Client: The target is Protein HGH1 homolog from Rotaria.

Target sequence: MILELVRPVLQLLKVENTGLENFEALMALTNLAGAGESVRKRILKEGGFTNIEHYMYEEHKMLRRAATECICNLVAQEEVIKYFTDENDRIKLLVLLCGEEDDLLIKAALGTLATLSSLQINLEDYKDVDLQDDDRKKLNEYIEENRLICEKIVNIKSFTEVFKQLCASQDSEIQFRALYIIRNIIKTNKDIATHIVVTDLMDVLFAIKETKDDRLMNEKNRKVVSDIIQHCLDYGLIQPNKDHTITEEDEDAATE

Starting minibinder: SELEEIIREGLARLRELAARYDELSPAEKAEHAETAWDASIAVVLLLGIKPGEPNPSTRRLTPAEKEDLASVNTEESAPNSRIRKAVEEEN

Here is the predicted structure of the unmutated complex.
């Protein structure tokens, strides 16, 4: 019964229809995309991804947000992750949407990037185990997919400027999602982490780590920043301070 | 259950309208879209989907929002959008 809703709902999603009809179809698809794996697979089988993706480009913010929220739900499917590894504009679009003036859109775009940047296999399942050749090959494929996606994200031209603003957001959920994505990217390897460490995004991370204002940095988000800085220290990309701070830049913020 | 009946009735109506989609009046197209959203809300409620798990979309539109959205020409707006241009310009 629920699966049978997919095709008639997708039929509504046509550029020839008004924005209202398309909006209501996107809302319906967002709800259906949250209903489970079988429903998401049916949406994909019916060609829903590219149809919905078209509306992420909409000028009207309600349409753009609705489409992005639907895509955020669809990336729960592993096969959707692969759509972002090819040469296309999909990751660039998501990063640019994170720079828009719509907190709900930003949260949806960040939620999508958080899933995309996350390793799709649990490394703890492979800890301390002699891997068979098939398992080792599978593990390496997930790791390479993750590396490729994270590399694509950090190489988007506007990434640094967009994520500087997100890390300084007064919305703690926006801040958390941005920091989570940065941590995922840095964890992939030293070369990719260097793309971030050499930018003034690191200056923002140090500044928000040292803030005394709990409205700007809660304990959860402070831990994520600390994890990022620790990875950079472990790579040798930054140097510890002799004081209780990690870098001299944190001390420079307390001007005389 | 009442929610299952709402979904079943919604599906039956969607199939009826879809079968003659090219012949639908503007009022019937509006009904088709609204029926689709209402049926999907019943799915959310039946499955007990909560905020913070897949972003369920259950808020009703105000009359002003409906008029604003109805005025959008989606054949023109996405291809000509600021976001489309930004994507093209960013290499």
């Amino acid at each position: 019964m629920i699966l049978e809703l997919v095709r008639p709902v997708l039929q509504l999603l046509k550029v020839e229809n008004t924005g209202l009809e398309n909006f209501e179809a996107l809302m319906a698809l967002t709800n259906l995309a949250g209903a489970g794996e079988s429903v998401r697979k049916r949406i994909l089988k019916e060609g829903g991804f590219t149809n919905i993706e078209h509306y992420m480009y909409e000028e009207h913010k309600m349409l753009r947000r609705a489409a992005t929220e639907c895509i955020c739900n669809l990336v729960a499917q592993e096969e959707v992750i692969k759509y972002f590894t090819d040469e296309n504009d999909r990751i660039k679009l998501l990063v640019l949407l994170c720079g828009e003036e719509d907190d709900l859109l930003i949260k949806a775009a960040l939620g999508t990037l958080a899933t995309l940047s996350s390793l799709q296999i649990n490394l703890e399942d492979y800890k301390d185990v002699d891997l068979q050749d098939d398992d080792r090959k599978k593990l390496n494929e997930y790791i390479e997919e993750n590396r490729l996606i994270c590399e694509k994200i950090v190489n988007i031209k506007s990434f640094t400027e967009v994520f500087k603003q997100l890390c300084a957001s007064q919305d703690s959920e926006i801040q958390f999602r941005a920091l989570y994505i940065i941590r995922n990217i840095i964890k992939t390897n030293k070369d990719i982490a260097t793309h971030i460490v050499v930018t003034d995004l690191m200056d923002v991370l140090f500044a928000i780590k040292e803030t005394k204002d709990d409205r700007l940095m809660n304990e959860k988000n402070r831990k994520v920043v600390s994890d990022i800085i620790q990875h950079c220290l472990d790579y040798g990309l930054i140097q510890p301070n002799k004081d209780h701070t990690i870098t001299e830049e944190d001390e420079d913020a307390a001007t005389e | 259950s009442e929610l299952e009946e709402i979904i079943r009735e919604g599906l039956a109506r969607l199939r009826e309208l879809a079968a003659r989609y090219d012949e639908l009046s503007p009022a019937e197209k509006a009904e088709h879209a609204e029926t689709a959203w209402d049926a999907s809300i019943a799915v959310v409620l039946l499955l007990g989907i909560k905020p913070g798990e897949p972003n369920p979309s259950t808020r009703r539109l105000t009359p002003a929002e409906k008029e604003d959205l109805a005025s959008v020409n989606t054949e023109e707006s996405a291809p000509n959008s600021r976001i489309r241009k930004a994507v093209e310009e960013e290499n």

Consultant: All structures and binding effects here are computed predictions, not laboratory measurements.

Client: The binder's Ala78 rests against target His54, Tyr57 and Glu58. How does p.Ala78Ser rate?

Consultant: Most likely neutral for predicted binding, so the starting design stays. Serine hydrogen-bonds to His54 but leaves the other two, perhaps an even trade.

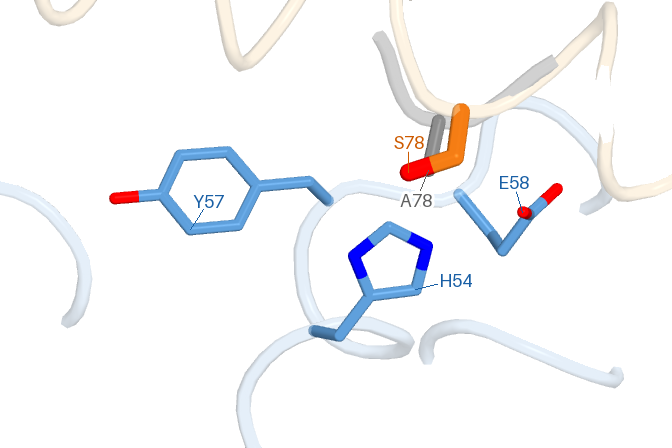
The p.Ala78Ser change, old side chain gray and new orange, with target His54, Tyr57 and Glu58 in blue. Here and below, any dashes link polar atoms that lie close in one sampled model; the discussion ignores those that don't recur across predictions.

Client: Binder Arg8 grazes target Met1, Ser40 and Ser81 hydrogen-bond to target Asn31 and Tyr57, and Val87 nestles against target Tyr57, Leu93 and Leu96. Would p.Arg8Trp + p.Ser40Met + p.Ser81Ala + p.Val87Lys tighten or loosen the grip?

Consultant: Loosen it greatly, in the prediction. No reliable bound arrangement emerges. Lost hydroxyls or a charge in a greasy patch could be responsible, but no change is isolated.

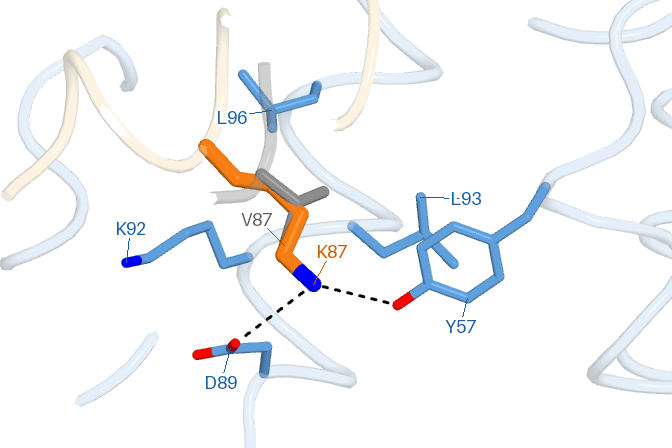
The p.Val87Lys site with target Tyr57, Lys92, Leu93 and Leu96.

Client: Binder Trp37, in helix 2, lies against target Phe23, Glu24 and Met27. Is p.Trp37His an improvement?

Consultant: Yes, a predicted improvement, and it becomes the current lead. Histidine keeps Met27 and hydrogen-bonds to Glu24. A smaller, more polar ring may suit this partly acidic surface.

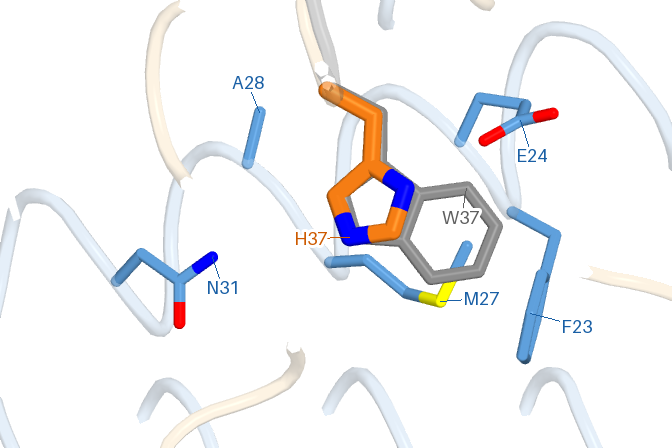
The p.Trp37His change with target Phe23, Glu24 and Met27.

Client: The binder's loop residue Asn55 skims target Thr30. Would p.Asn55Tyr bind less well than the current lead?

Consultant: No, about as well by prediction, and it isn't kept. Tyrosine reaches target Glu69, Cys72 and Ala108 and hydrogen-bonds to Arg177, yet the extra contacts bring no evident benefit.

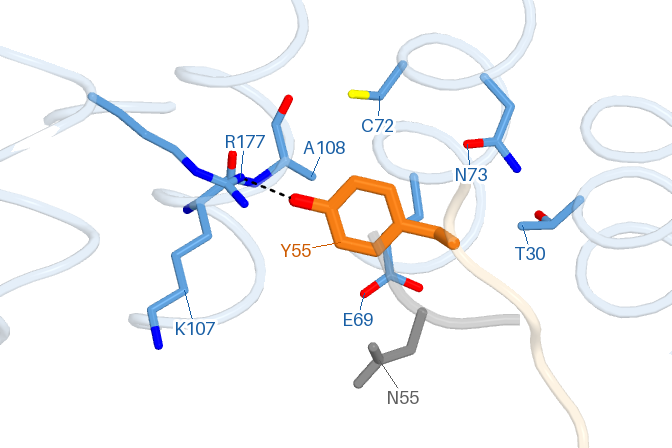
The p.Asn55Tyr change with target Glu69, Cys72, Ala108 and Arg177.

Client: Binder Leu11, in helix 1, touches target Glu4 and Leu5. Does p.Leu11Glu weaken or strengthen the association?

Consultant: Neither, as modelled, so leucine stays. Glutamate keeps both contacts, while binder Arg15 loses its salt bridge to Glu4, apparently at little net cost.

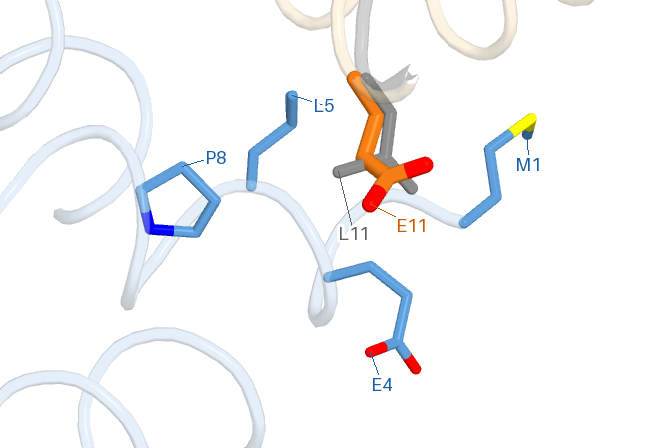
The p.Leu11Glu change with target Glu4 and Leu5.

Client: In binder helix 2, Ala30 brushes target Leu20 and Glu21, and Ala33 meets target Glu21 and Glu24. Could p.Ala30Arg + p.Ala33Gly boost binding?

Consultant: Yes, a boost is predicted, making this the current lead. Arg30 leans on Leu20, and the backbone of binder Glu34 hydrogen-bonds to Glu24, which loses its bond to binder His37. Glycine may make room for this, though either change could be responsible.

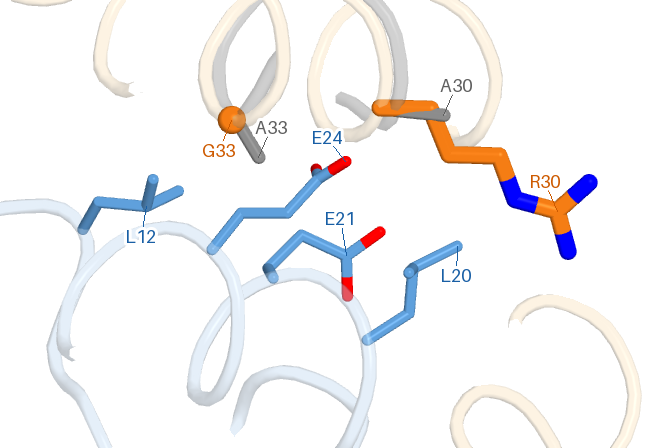
The p.Ala30Arg + p.Ala33Gly changes with target Leu12, Leu20, Glu21 and Glu24.

Client: Further along that helix, Ile41 hardly reaches target Asn31. How would you rate p.Ile41His?

Consultant: Harmful to predicted binding, so it is dropped. Histidine is equally peripheral. The bond from binder Glu34 to target Glu24 disappears, but the local contacts don't explain why.

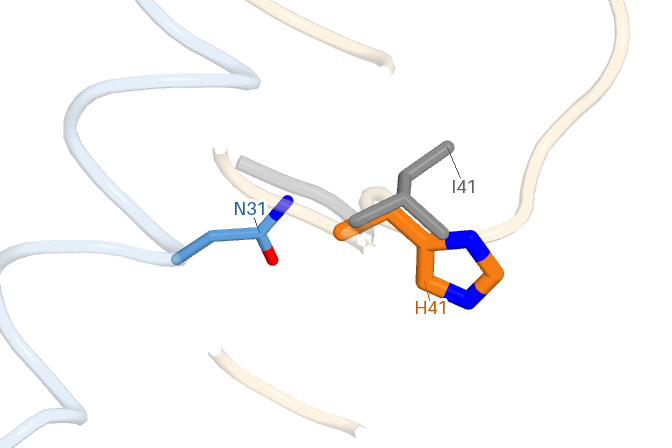
The p.Ile41His change with target Asn31.

Client: Binder Leu69, in helix 3, sits among target Gly19, Leu20, Phe23, His60, Met62 and Leu63, and binder Asn91 hydrogen-bonds to target Lys92. Would p.Leu69Phe + p.Asn91His tighten or loosen the hold?

Consultant: It is expected to loosen it, and the current lead stands. Phenylalanine keeps most neighbours and the backbone bonds, while histidine loses the Lys92 bond. Either crowding by the ring or that loss might be the cause.

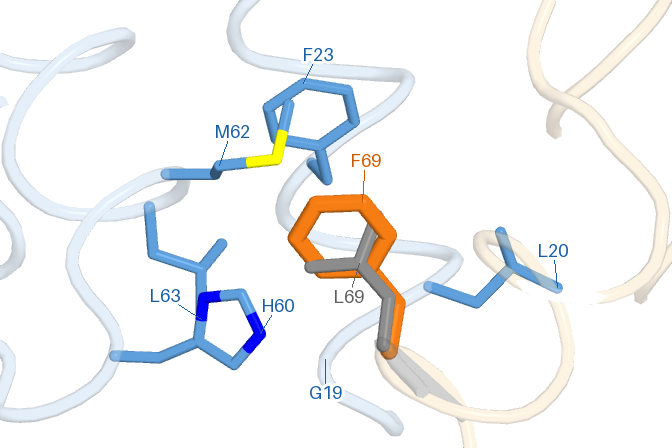
The p.Leu69Phe change with target Leu20, Phe23, His60, Met62 and Leu63.

Client: Binder Glu90, in helix 4, hydrogen-bonds to target Lys157 and Ser158. Does p.Glu90Asp improve binding?

Consultant: No, computed binding is neither better nor worse, so glutamate stays. The shorter aspartate has only a backbone bond to target Lys92, suggesting those other bonds are dispensable.

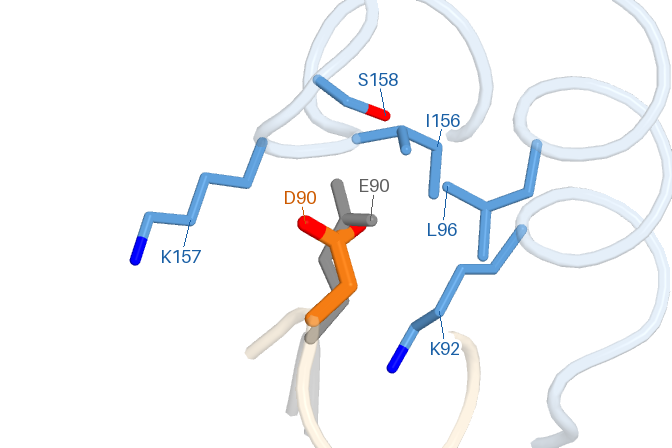
The p.Glu90Asp change with target Lys92, Lys157 and Ser158.

Client: Binder Glu65, in helix 3, contacts target Met62. Would p.Glu65Tyr bind less well?

Consultant: Yes, less well by prediction, and it is set aside. Tyrosine still meets Met62, and binder Pro54 loses target Gly34. Neither clearly explains the decline.

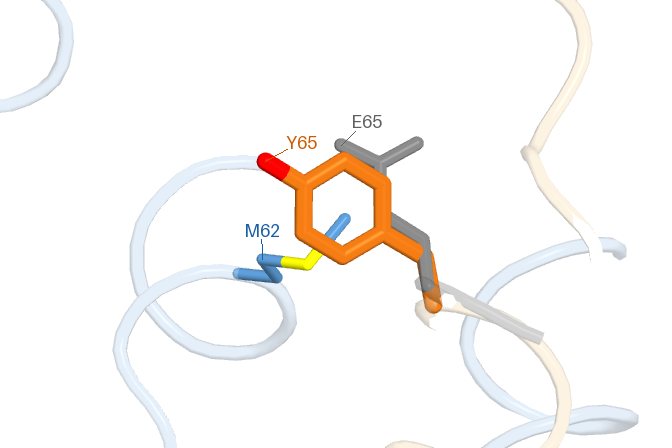
The p.Glu65Tyr change with target Met62.

Client: Binder His37 touches target Met27, while binder Arg82 forms a salt bridge with target Glu100, close to target Arg64. Does p.His37Trp + p.Arg82Ser weaken or strengthen the association?

Consultant: It weakens the modelled association, so the current lead holds. Tryptophan regains target Phe23 and Glu24, and serine trades the salt bridge for a hydrogen bond to target Glu59. Histidine's earlier advantage makes tryptophan the likelier culprit.

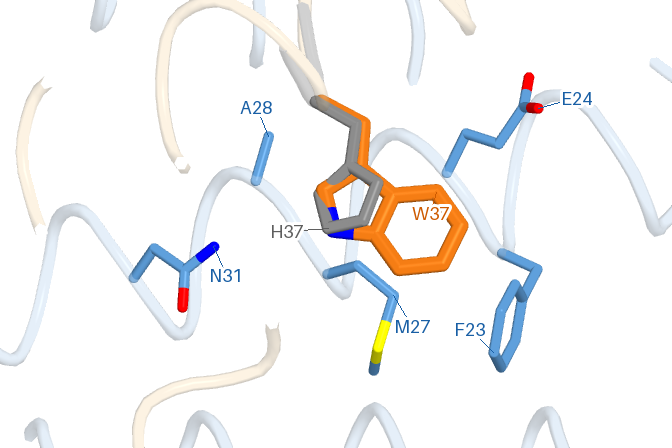
The p.His37Trp change with target Phe23, Glu24 and Met27.

Client: Binder His32, in helix 2, hydrogen-bonds to the target's Pro8 backbone and touches its Leu12. Could p.His32Leu boost affinity?

Consultant: No, predicted affinity stays level, and histidine remains. Leucine keeps only Leu12, so the hydrogen bond seems to add little.

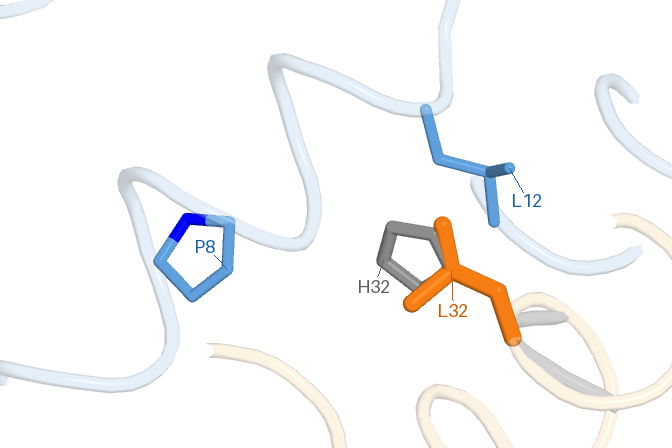
The p.His32Leu change with target Pro8 and Leu12.

Client: Binder Tyr21 hydrogen-bonds to target Asn17, while binder Ala70, Glu75 and Ala78 adjoin target Leu20, Glu16 and His54 respectively. How does p.Tyr21Ile + p.Ala70Arg + p.Glu75Ser + p.Ala78Ser rate?

Consultant: Neutral in the prediction, and none is adopted. Isoleucine loses the Asn17 bond, arginine keeps Leu20, Ser75 removes a like-charge pairing with Glu16, and Ser78 bonds to His54. Gains and losses may cancel.

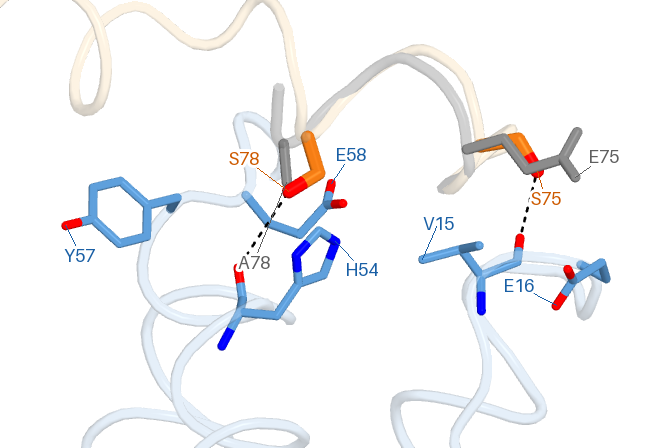
The p.Glu75Ser + p.Ala78Ser changes with target Val15, Glu16, His54 and Glu58.

Client: Binder Glu4 and Arg8 touch target Met1, Val43 meets target Ile2, and Ser77 hydrogen-bonds to target Glu58. Would p.Glu4Arg + p.Arg8Met + p.Val43Leu + p.Ser77Asn tighten or loosen the grip?

Consultant: Loosen it, as computed, so the variant is dropped. Met8 keeps Met1, but Arg4 only grazes it, and Asn77 loses the Glu58 bond. Leu43 adds target Ala35 while binder Leu47 loses Ile2, possibly through crowding. The blame can't be apportioned.

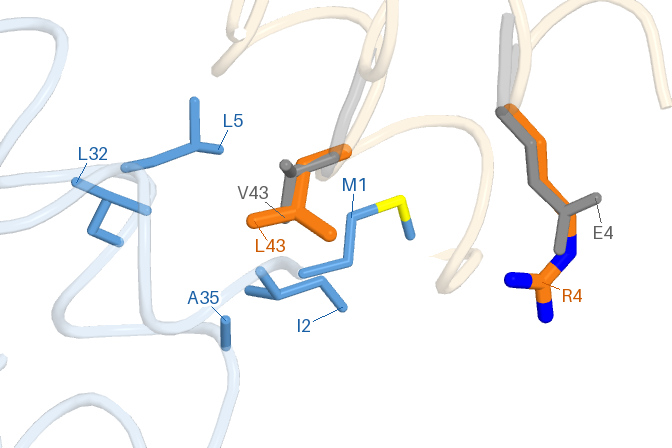
The p.Glu4Arg + p.Val43Leu changes with target Met1, Ile2 and Ala35.

Client: Binder Glu65 lies against target Met62, and Val87 against target Tyr57, Asp89, Leu93 and Leu96. Is p.Glu65Met + p.Val87Asp an improvement?

Consultant: No, a predicted regression, and neither is kept. Met65 retains Met62. Asp87 forms a salt bridge with target Lys92 but abandons valine's packing, probably a poor exchange, although losing Glu65 may also hurt.

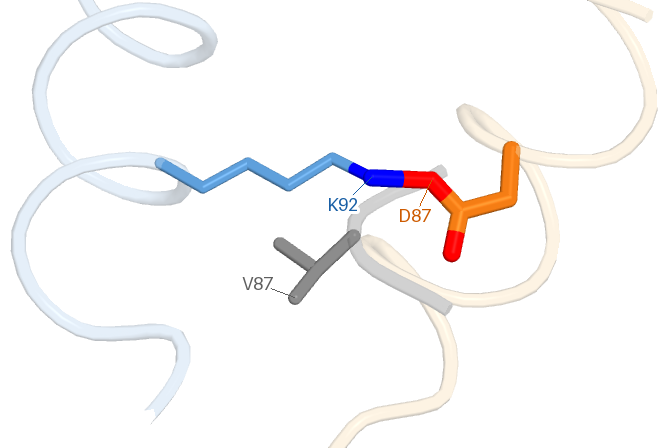
The p.Val87Asp change with target Lys92, the old binder laid onto the new pose.

Client: Binder His32, Ala39, Leu47 and Ala78 touch target Leu12, Leu5, Ile2 and Tyr57 respectively, among others. Would p.His32Val + p.Ala39Trp + p.Leu47Tyr + p.Ala78Met bind less well?

Consultant: Yes, far less well by prediction, leaving the current lead unchanged. Val32 keeps Leu12 and Met78 adds target Val15 and Tyr55. Trp39 shifts to target Ile2 and Leu32, and Tyr47 has no lasting contact. Bulky rings may disturb how helix 2 seats, though none is tested alone.

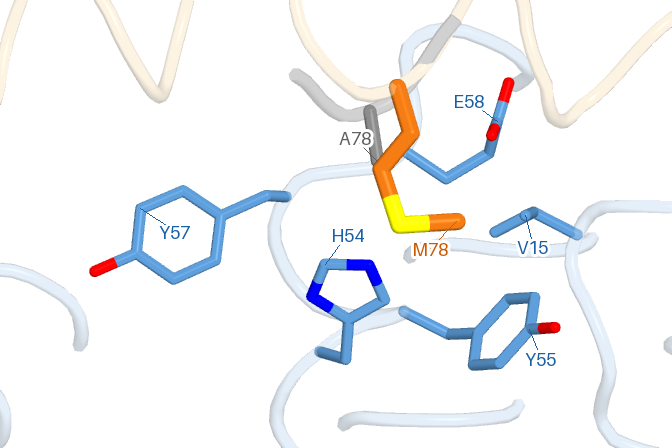
The p.Ala78Met change with target Val15, His54, Tyr55 and Tyr57.

Client: Binder Glu5 has no stable target contact, His32 bonds to target Pro8, Pro56 skims target Asn31, and Arg82 pairs with target Glu100. Does p.Glu5Arg + p.His32Met + p.Pro56Val + p.Arg82Ser weaken or strengthen the association?

Consultant: It strengthens the predicted association, and all four are kept. Arg5 stays off the interface, Met32 covers target Pro8 and Leu12, and Val56 settles against Asn31. Ser82 gives up Glu100, hydrogen-bonds to target Glu59 and removes a positive charge near target Arg64. Better packing and less repulsion are plausible reasons, but Ser82 also appears in a losing variant, so no single change earns the credit.

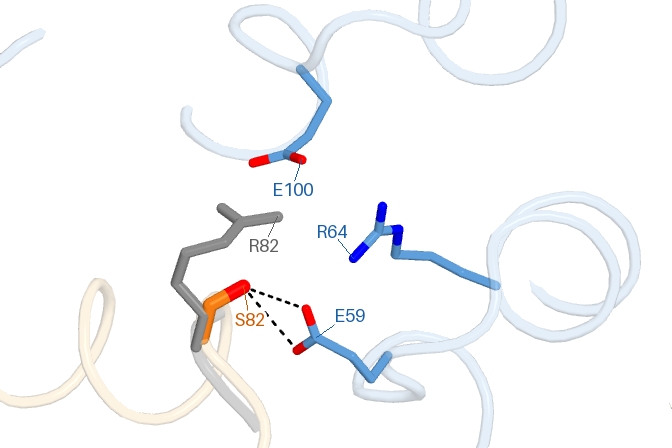
The p.Arg82Ser change with target Glu59, Arg64 and Glu100.

Client: Which design is best overall?

Consultant: The one carrying p.Glu5Arg + p.Ala30Arg + p.His32Met + p.Ala33Gly + p.Trp37His + p.Pro56Val + p.Arg82Ser. It is predicted to bind far better than the start, with a confidently modelled interface.

Final sequence: SELERIIREGLARLRELAARYDELSPAEKREMGETAHDASIAVVLLLGIKPGEPNVSTRRLTPAEKEDLASVNTEESAPNSSIRKAVEEEN

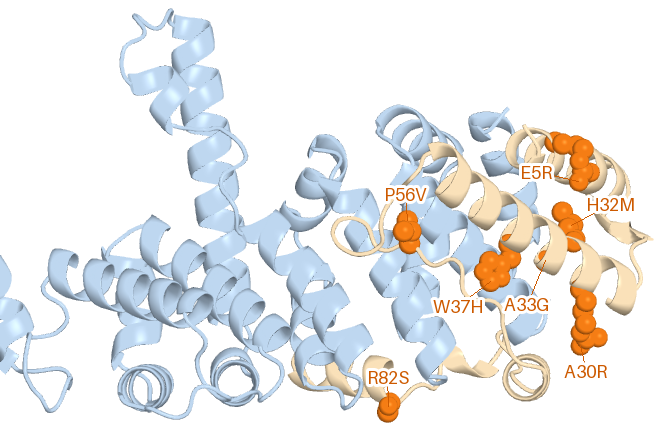
The final complex, target pale blue and binder pale orange, with side chains that differ from the start as orange spheres.

Client: What does this target want from a binder?

Consultant: The predictions favor compact nonpolar side chains on its greasy patches: binder Val43 and Leu47 at target Ile2, binder Leu69 at target Leu20 and Phe23, and binder Val87 at target Leu93 and Leu96. Between them, binder Ser40, Thr74 and Ser77 supply hydrogen bonds to target Asn31, Asn22 and Glu58.

On the binder, histidine over tryptophan at 37 is the only gain isolated to one change. Arg30 with Gly33 is favored as a pair, and Arg5, Met32, Val56 and Ser82 as a group.

The predictions disfavor histidine at 41 and tyrosine at 65. Combined variants also suggest avoiding charge at 87 and larger side chains at 39, 40, 43, 47 and 69. Positions 11, 55 and 90 tolerate the substitutions tried, and added contacts alone do not ensure better predicted binding.